The target is the protein component of ribonuclease P, the enzyme that trims precursor tRNAs, from an unclassified member of the Flavobacteriaceae.

Target sequence: MFSLPKLFRLKNENQIKLLFDKGKTITYGGITLKYLQTNDELKVGFSAPKRRFPKAVLRNKIKRRMRESFRLQYREILGVDFKGLGYFIFTSKKEVKTSDVHRTFTNILTKWKNSEA

The site is mostly helical and rich in basic side chains. The binder is an antibody Fv.

Starting design: VH: DVQLQESGPSLVKPSQTLSLTCSVTGDSLTRHYWSWIRKFPGNRLEYMGYVIYKDDAYYNPSLKSRISITRDTSKNQYYLDLNSVTTEDTATYYCANGFLRYWGQGTLVTVSA VL: DIVLTQSPATLSVTPGNSVSLSCRASQSEFVVVHWYQQKSHESPRLLIKYTSERLSGIPSRFRGRGRGTRFRLSINSVETEDFGMYFCQQNLGLTWTFGGGTKLEIK

A model of the two together, with the target as the first chain:
Amino acid sequence: MFSLPKLFRLKNENQIKLLFDKGKTITYGGITLKYLQTNDELKVGFSAPKRRFPKAVLRNKIKRRMRESFRLQYREILGVDFKGLGYFIFTSKKEVKTSDVHRTFTNILTKWKNSEA
Amino acid sequence: DVQLQESGPSLVKPSQTLSLTCSVTGDSLTRHYWSWIRKFPGNRLEYMGYVIYKDDAYYNPSLKSRISITRDTSKNQYYLDLNSVTTEDTATYYCANGFLRYWGQGTLVTVSA
Amino acid sequence: DIVLTQSPATLSVTPGNSVSLSCRASQSEFVVVHWYQQKSHESPRLLIKYTSERLSGIPSRFRGRGRGTRFRLSINSVETEDFGMYFCQQNLGLTWTFGGGTKLEIK
Repeated sequence: MFSLPKLFRLKNENQIKLLFDKGKTITYGGITLKYLQTNDELKVGFSAPKRRFPKAVLRNKIKRRMRESFRLQYREILGVDFKGLGYFIFTSKKEVKTSDVHRTFTNILTKWKNSEA
Repeated sequence: DVQLQESGPSLVKPSQTLSLTCSVTGDSLTRHYWSWIRKFPGNRLEYMGYVIYKDDAYYNPSLKSRISITRDTSKNQYYLDLNSVTTEDTATYYCANGFLRYWGQGTLVTVSA
Repeated sequence: DIVLTQSPATLSVTPGNSVSLSCRASQSEFVVVHWYQQKSHESPRLLIKYTSERLSGIPSRFRGRGRGTRFRLSINSVETEDFGMYFCQQNLGLTWTFGGGTKLEIK
């Protein structure tokens, strides 16, 4: 169903720590991106905070929506050779529609692309 | 290559619902989001909205109370319904993919009594 | 939301000369625009995405540039097939909008 390969997923603890320690921030539409330019293949992660969304089913739904919006748009917006680390954090107080997440990702990914210029 | 084609009536009476179909070939509706755009006399373009997976939709706020965009993935078609039309809704209607790279050829819809 | 103002409304040019079409966004925050061409009886055609990225198959005489709220589409050595309407478009705001268009016509 979702075709984003798991090799694009950010899982390395040292890379995650570096990203949160040194990364830059873009916030729009209730989603925050922590990002960092690297020489490595693009890796991304997605989070929905337990504090605001105690049910795992809802957190997984939120993460899936973000992941799908990224999958649908990253090649067109960022390009196939884009390098860096990114971590998308859902910061809205409540669940939002898939279409709103999609529009939010258009904005954030375009800003990320332009920050690397 | 992706091809889109609009179909539907070319004449609609005021207060009725304008209903159009976009038929898509060369791609699956389930993989992307799909848009409707219209061009008024005088060459003004308006982005109307899109439909995305799980049948969720975005609508231009100026149309929000009147517009519905839906899809039928088994037919690889998506639809525009615009309620309570007036002569100001006379326009050429286009379907297009989400990045507006591939467009249908457009269909002129005239709203008149 | 973000209003795109294109100028001039009409631009008359002799083939072989160069032109520059303007698109101005109503806000000072980050904006990019996409440029479309529409010839008579045709659908809009995407030329330039993300301010300056020319699509594959678009002639190199088309060049986009811009910063802040001011964007331009340049056409070097206009050819007869270039006449038609040109629109800028943005998809960063809550409402996605087009500019009012510039008609490029033969002088």

Binder residues carry H: (heavy chain) or L: (light chain), target residues have no prefix, and numbering is sequential along each chain. At the start, CDR-H2 lies against E68, L72 and the stretch from K97 to R103, CDR-H3 meets Q73, E76 and I77, and the light chain covers N107 to N114. All structures and binding effects here are computed predictions, not measurements.

## Mutant 1

Is H:Y33V + H:K54D + L:F30Y predicted to be good or bad for binding?

Result: Good, and this becomes the best design so far. H:K54 sat near the like-charged R64, whereas aspartate forms salt bridges with R64 and R65 and a hydrogen bond to T98. H:V33 still touches H102, while L:Y30 keeps K111 but loses T110 and N114. Charge reversal is a plausible cause, though no edit is isolated.

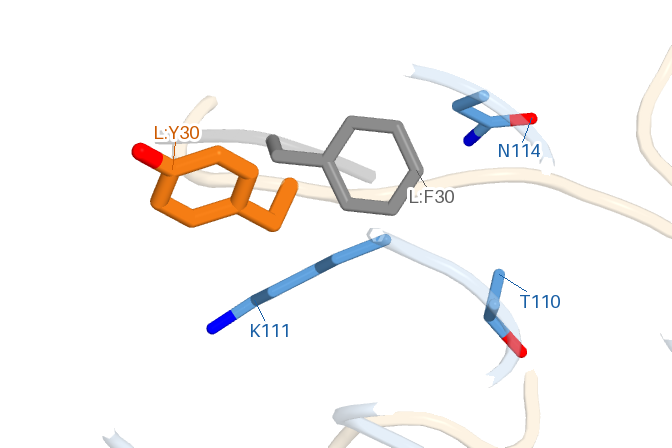
L:F30Y beside T110, K111 and N114, with the old side chain gray, the new one orange and target residues blue. Dashes in these pictures mark polar contacts in a single prediction; a bond that most other predictions lack is treated as absent in the text.

## Mutant 2

What happens to predicted binding with H:Y53L + H:A57P + L:G93A?

Result: It weakens. Leucine loses the tyrosine's packing against E68, L72 and T98, perhaps for lack of reach, and the neighboring salt bridges to R64 and K97 disappear. The other two positions only graze the target, before and after.

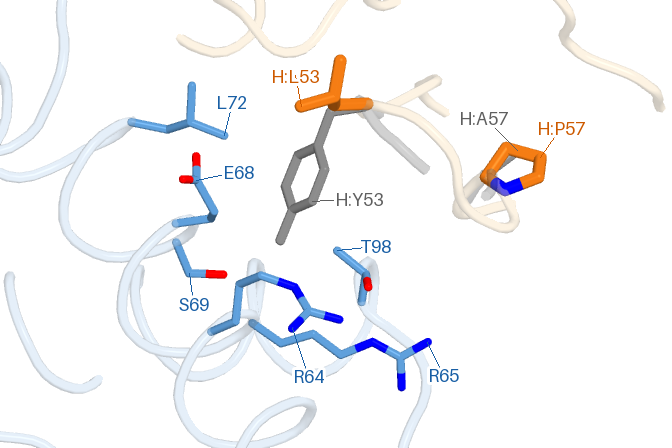
H:Y53L and H:A57P near E68, L72 and T98.

## Mutant 3

Would H:D56L + H:F99L + L:T95I be preferred over the best design so far?

Result: No, it is predicted to bind less well. Leucine cannot reproduce H:D56's salt bridge with K97 or its hydrogen bonds to T98 and S99, and it meets H102 in an altered pose. H:L99 loses Q73 and E76, while position L:95 makes no lasting contact either way.

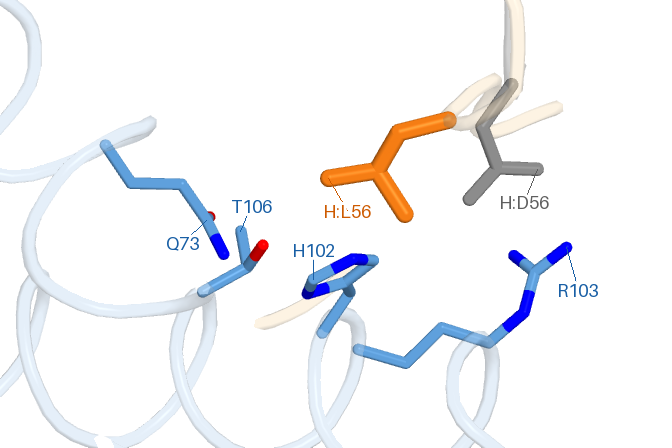
H:D56L near H102 and R103, with the old binder laid onto the new pose.

## Mutant 4

Good or bad for binding: H:D54K + L:Y30G + L:L94E?

Result: Bad, the prediction says. Restoring lysine removes the links to R64, R65 and T98, and glycine gives up packing on K111. L:E94 gains a salt bridge with R103, apparently too little to compensate.

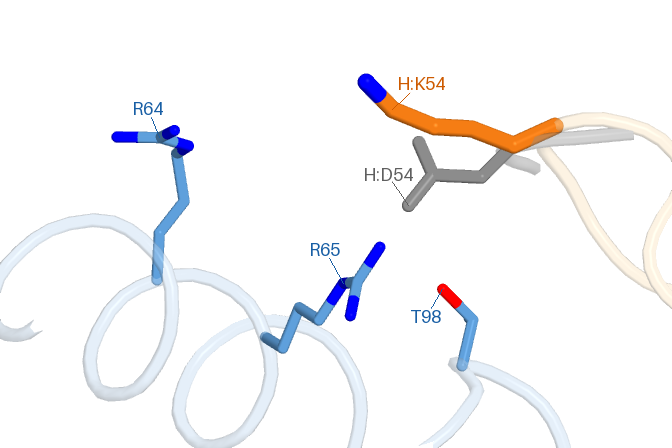
H:D54K beside R64, R65 and T98.

## Mutant 5

What happens if we go with H:V33S + L:Y30G + L:L94E?

Result: Predicted binding is roughly unchanged, and the edits are not kept. Contacts with H102, K111 and R103 all fade. Mutant 4 has the same light-chain edits, so the comparison points to H:D54K as the likely liability there.

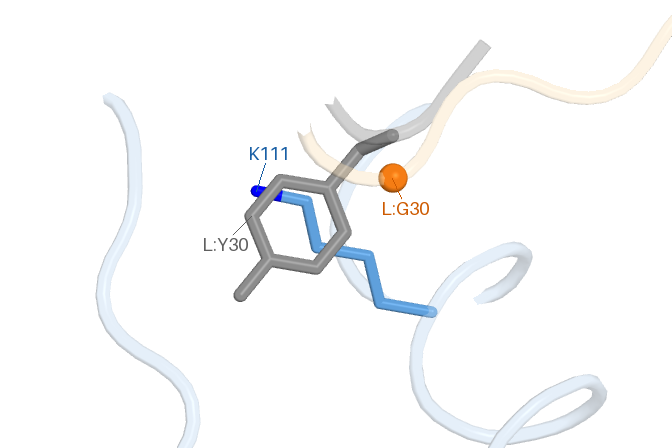
L:Y30G beside K111.

## Mutant 6

Would H:D54N + H:A57T + L:G93T be preferred for engaging the target?

Result: No, its predicted binding is far worse. Asparagine removes the charge facing R64 and R65, and the threonines add branched bulk where small residues skimmed the target. With no reliable pose, these remain possible causes only.

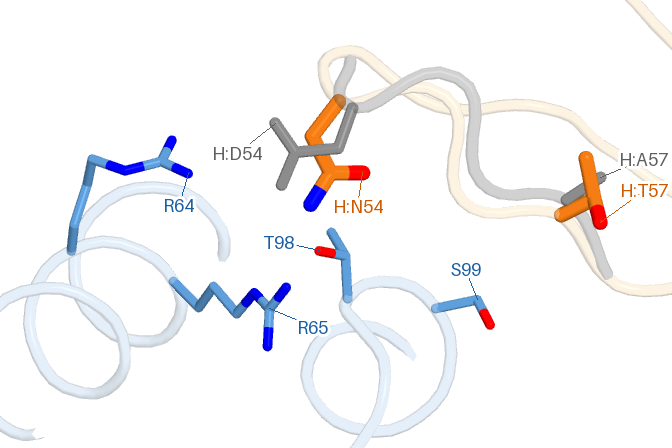
H:D54N and H:A57T near R64, R65, T98 and S99, with the mutant laid onto the earlier pose.

## Mutant 7

Is H:Y58H + L:Y30R + L:G93P expected to be good or bad for binding?

Result: Very bad. The edits shrink the ring against R103, put positive charge near K111 and stiffen CDR-L3. Any could matter, but the modelled complex is too uncertain to say which.

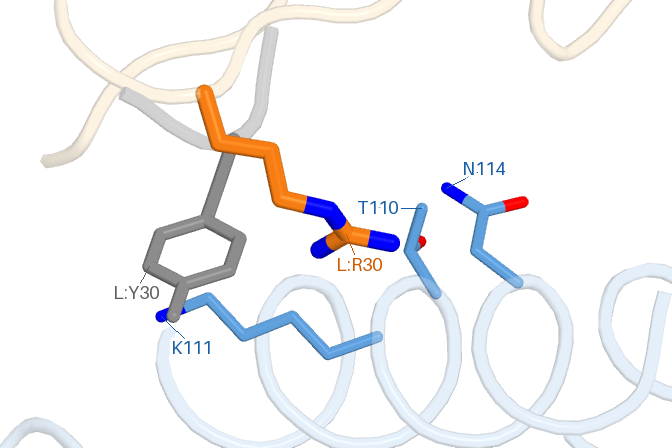
L:Y30R near T110, K111 and N114, with the mutant laid onto the earlier pose.

## Mutant 8

What happens to binding with H:Y53R + H:Y58Q + H:F99H?

Result: It is predicted to get much weaker. Aromatic residues that rested on L72, R103 and Q73 all become more polar, and the arginine may be repelled by R64 and R65. No dependable pose is available to check this.

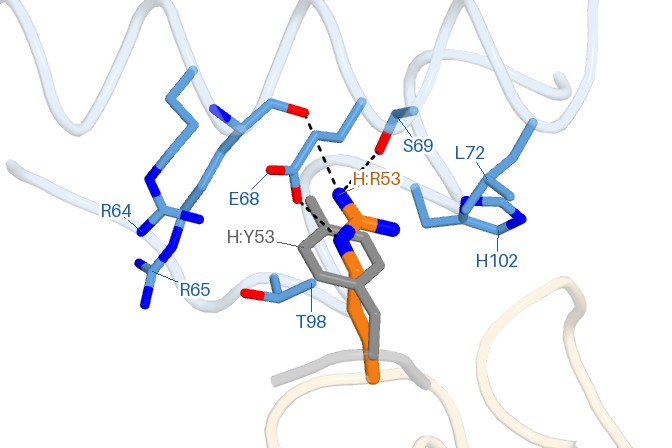
H:Y53R with R64, R65, E68 and L72.

## Mutant 9

Would H:F99G be preferred over the best design so far?

Result: No, predicted binding is far poorer. Packing on Q73 and E76 vanishes, as does H:D54's salt bridge with R64. This single edit suggests that the ring helps seat the binder, although glycine may also loosen the loop.

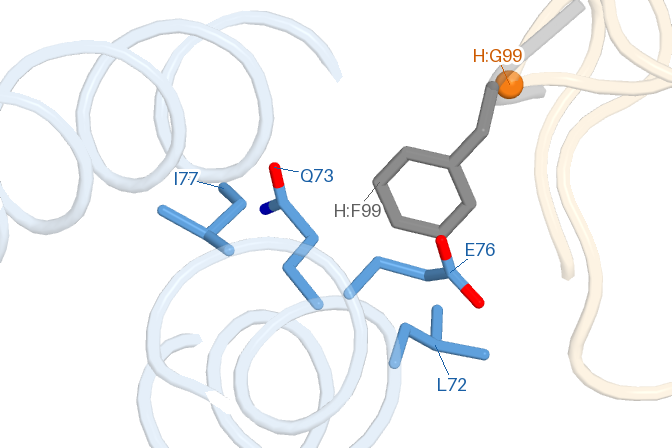
H:F99G near Q73, E76 and I77.

## Mutant 10

Good or bad for binding: L:Y50F?

Result: Good in the prediction, so the edit is carried forward. Both rings lie against I77, T110 and K113, so the contacts alone do not explain the gain. Shedding a hydroxyl may suit this partly nonpolar patch.

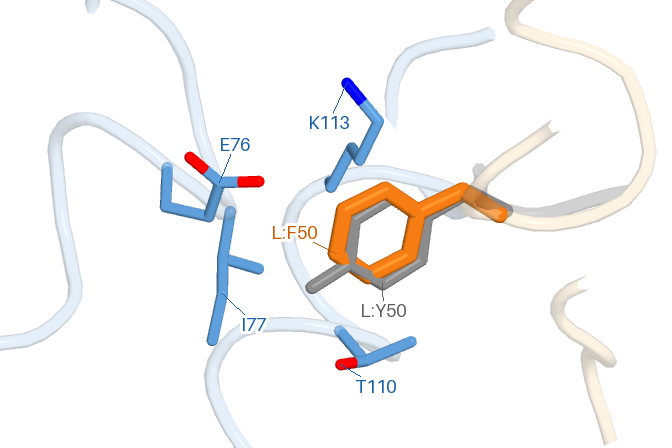
L:Y50F against I77, T110 and K113.

## Mutant 11

What happens to predicted binding with L:Y30G?

Result: Very little, and tyrosine stays. In the best design so far it packs against K111 and N114 and hydrogen-bonds to N114, whereas glycine merely brushes the surface. As in mutant 5, the ring appears dispensable.

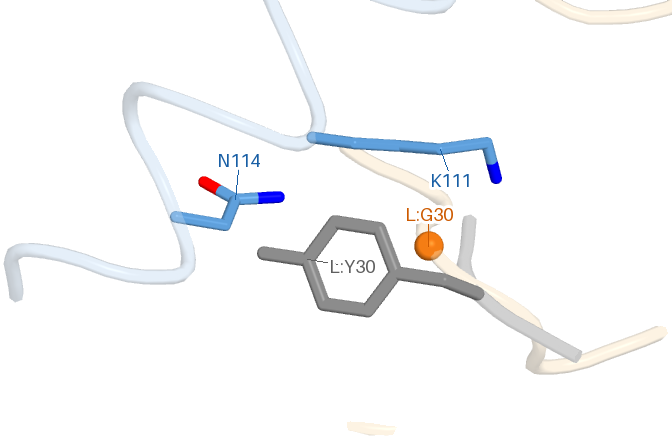
L:Y30G beside K111 and N114.

## Mutant 12

Would H:D56P + H:F99D + L:L94S be preferred for engaging the target?

Result: No, the best design so far is predicted to bind better. Proline still touches K97 but loses the salt bridge and most of the hydrogen bonding. H:D99 gives up Q73 and I77 and sets a negative charge beside E76. New backbone hydrogen bonds from L:S94 to Y28 and R103 do not appear to offset this.

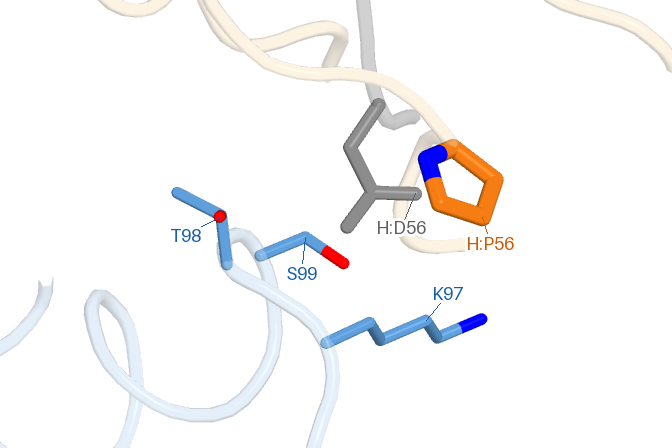
H:D56P beside K97, T98 and S99.

## Mutant 13

Is L:N91T predicted to be good or bad for binding?

Result: Neither, and it is not kept. Both small polar side chains make only glancing contact with T106, so there seems little to gain or lose.

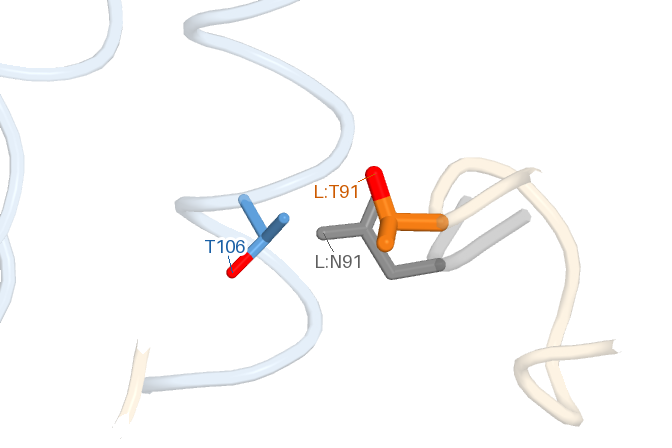
L:N91T near T106.

## Mutant 14

What happens if we go with L:L92T?

Result: Predicted binding stays about level, and leucine remains. Threonine loses the packing on T110 and a hydrogen bond to Y28. Its backbone still bonds to N107, which may be why the swap is tolerated.

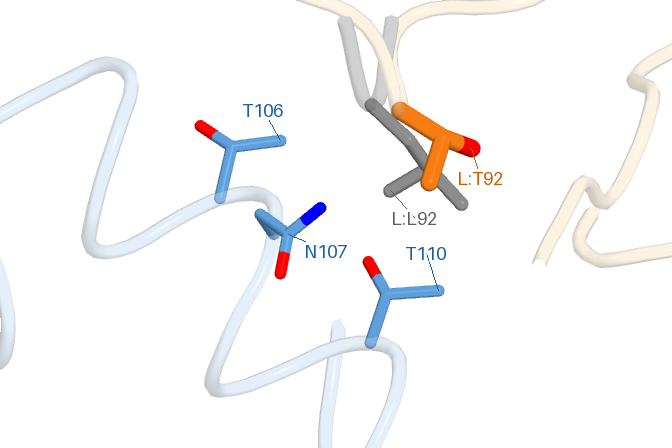
L:L92T beside N107 and T110.

## Mutant 15

Would H:G98Y be preferred over the best design so far?

Result: Yes, it is predicted to bind better and takes over. Glycine made no lasting contact, while tyrosine lays its ring on H102 and hydrogen-bonds to T106. It seems to fill unused space with both packing and a polar partner.

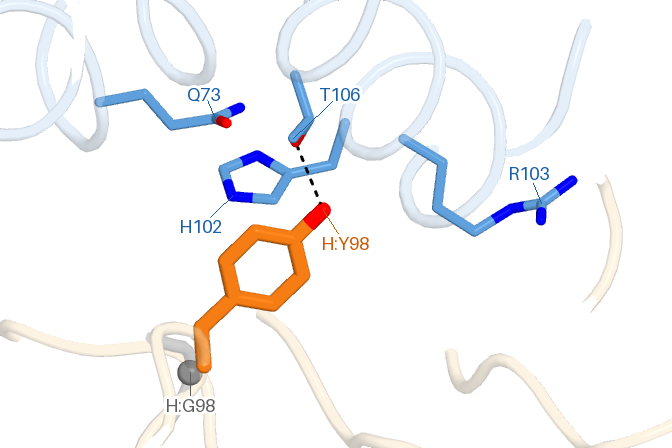
H:G98Y beside H102 and T106.

## Mutant 16

Good or bad for binding: H:Y58D?

Result: Neither, by prediction, so tyrosine stays. Aspartate keeps the contact with R103 and adds a salt bridge, but also approaches the like-charged D100. The attraction and repulsion may cancel.

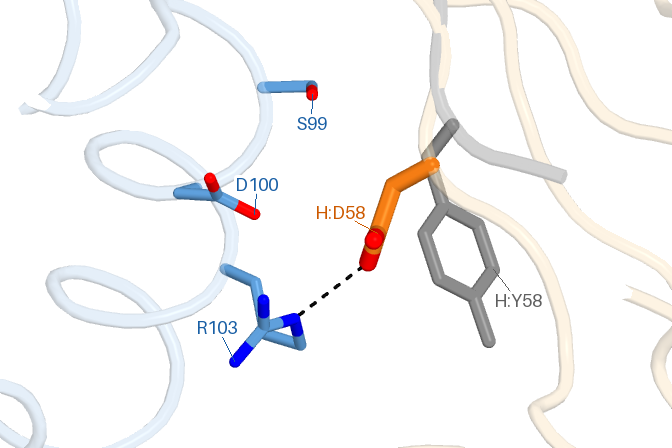
H:Y58D near D100 and R103.

## Mutant 17

What happens to predicted binding with H:Y98D?

Result: It gets weaker. Aspartate loses both H102 and T106. Like glycine, it probably lacks the reach and flat surface that tyrosine offers here.

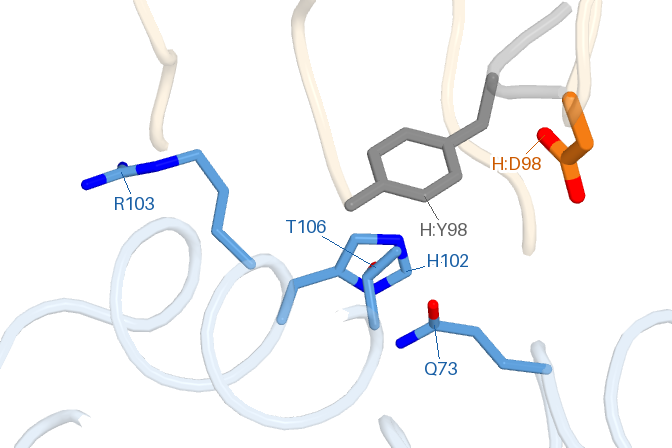
H:Y98D near H102 and T106.

## Mutant 18

Would H:Y50L be preferred for engaging the target?

Result: No, the two are predicted to bind about equally, and tyrosine is retained. Leucine loses the hydrogen bond to the S99 backbone and only skims S99 and R103. H:D54 gains packing on T98, which may partly compensate.

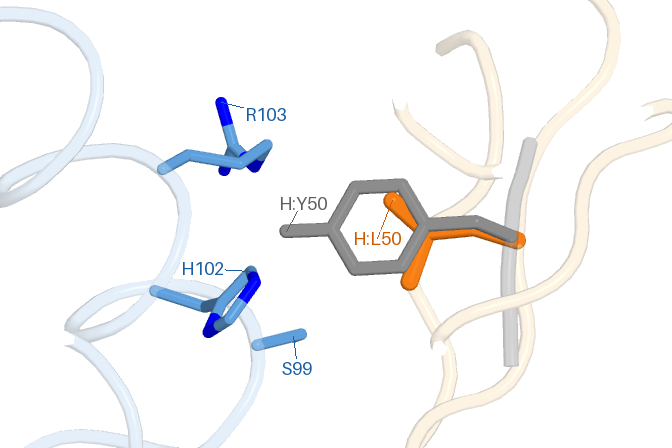
H:Y50L near S99 and R103.

## What the target wants

The best design overall is mutant 15, which carries H:Y33V + H:K54D + H:G98Y + L:F30Y + L:Y50F and is predicted to bind far better than the start.

Final design: VH: DVQLQESGPSLVKPSQTLSLTCSVTGDSLTRHVWSWIRKFPGNRLEYMGYVIYDDDAYYNPSLKSRISITRDTSKNQYYLDLNSVTTEDTATYYCANYFLRYWGQGTLVTVSA VL: DIVLTQSPATLSVTPGNSVSLSCRASQSEYVVVHWYQQKSHESPRLLIKFTSERLSGIPSRFRGRGRGTRFRLSINSVETEDFGMYFCQQNLGLTWTFGGGTKLEIK

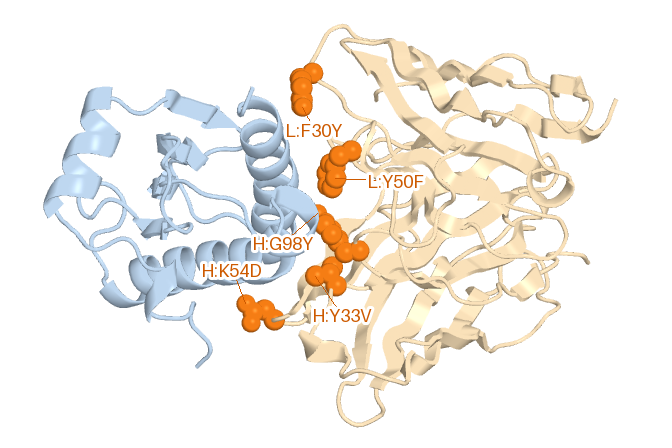
The final complex, with the target pale blue, the binder pale orange and side chains that differ from the start as orange spheres.

The predictions favor aromatic side chains against the helices. Single edits support H:F99 on Q73, E76 and I77, H:Y98 on H102 and T106, and L:F50 on I77, T110 and K113. H:Y53 on E68 and L72 also looks useful, though it is only changed alongside other positions.

Combined edits favor aspartate at H:54 and H:56. H:D56 pairs with K97 and hydrogen-bonds to T98 and S99. H:D54 suits the basic neighborhood of R64 and R65, although the final model shows only its hydrogen bond to T98. Untested salt bridges join H:R101 and L:K49 to E76, and L:E53 to K113.

Positions H:50, H:58, L:30, L:91 and L:92 each tolerate the substitution tried there alone. The predictions argue against positive charge at H:54, removing the H:56 carboxylate and shrinking the CDR-H3 rings. On this basic target they favor acidic residues only in the right places, and not at H:98 or facing E76 at H:99.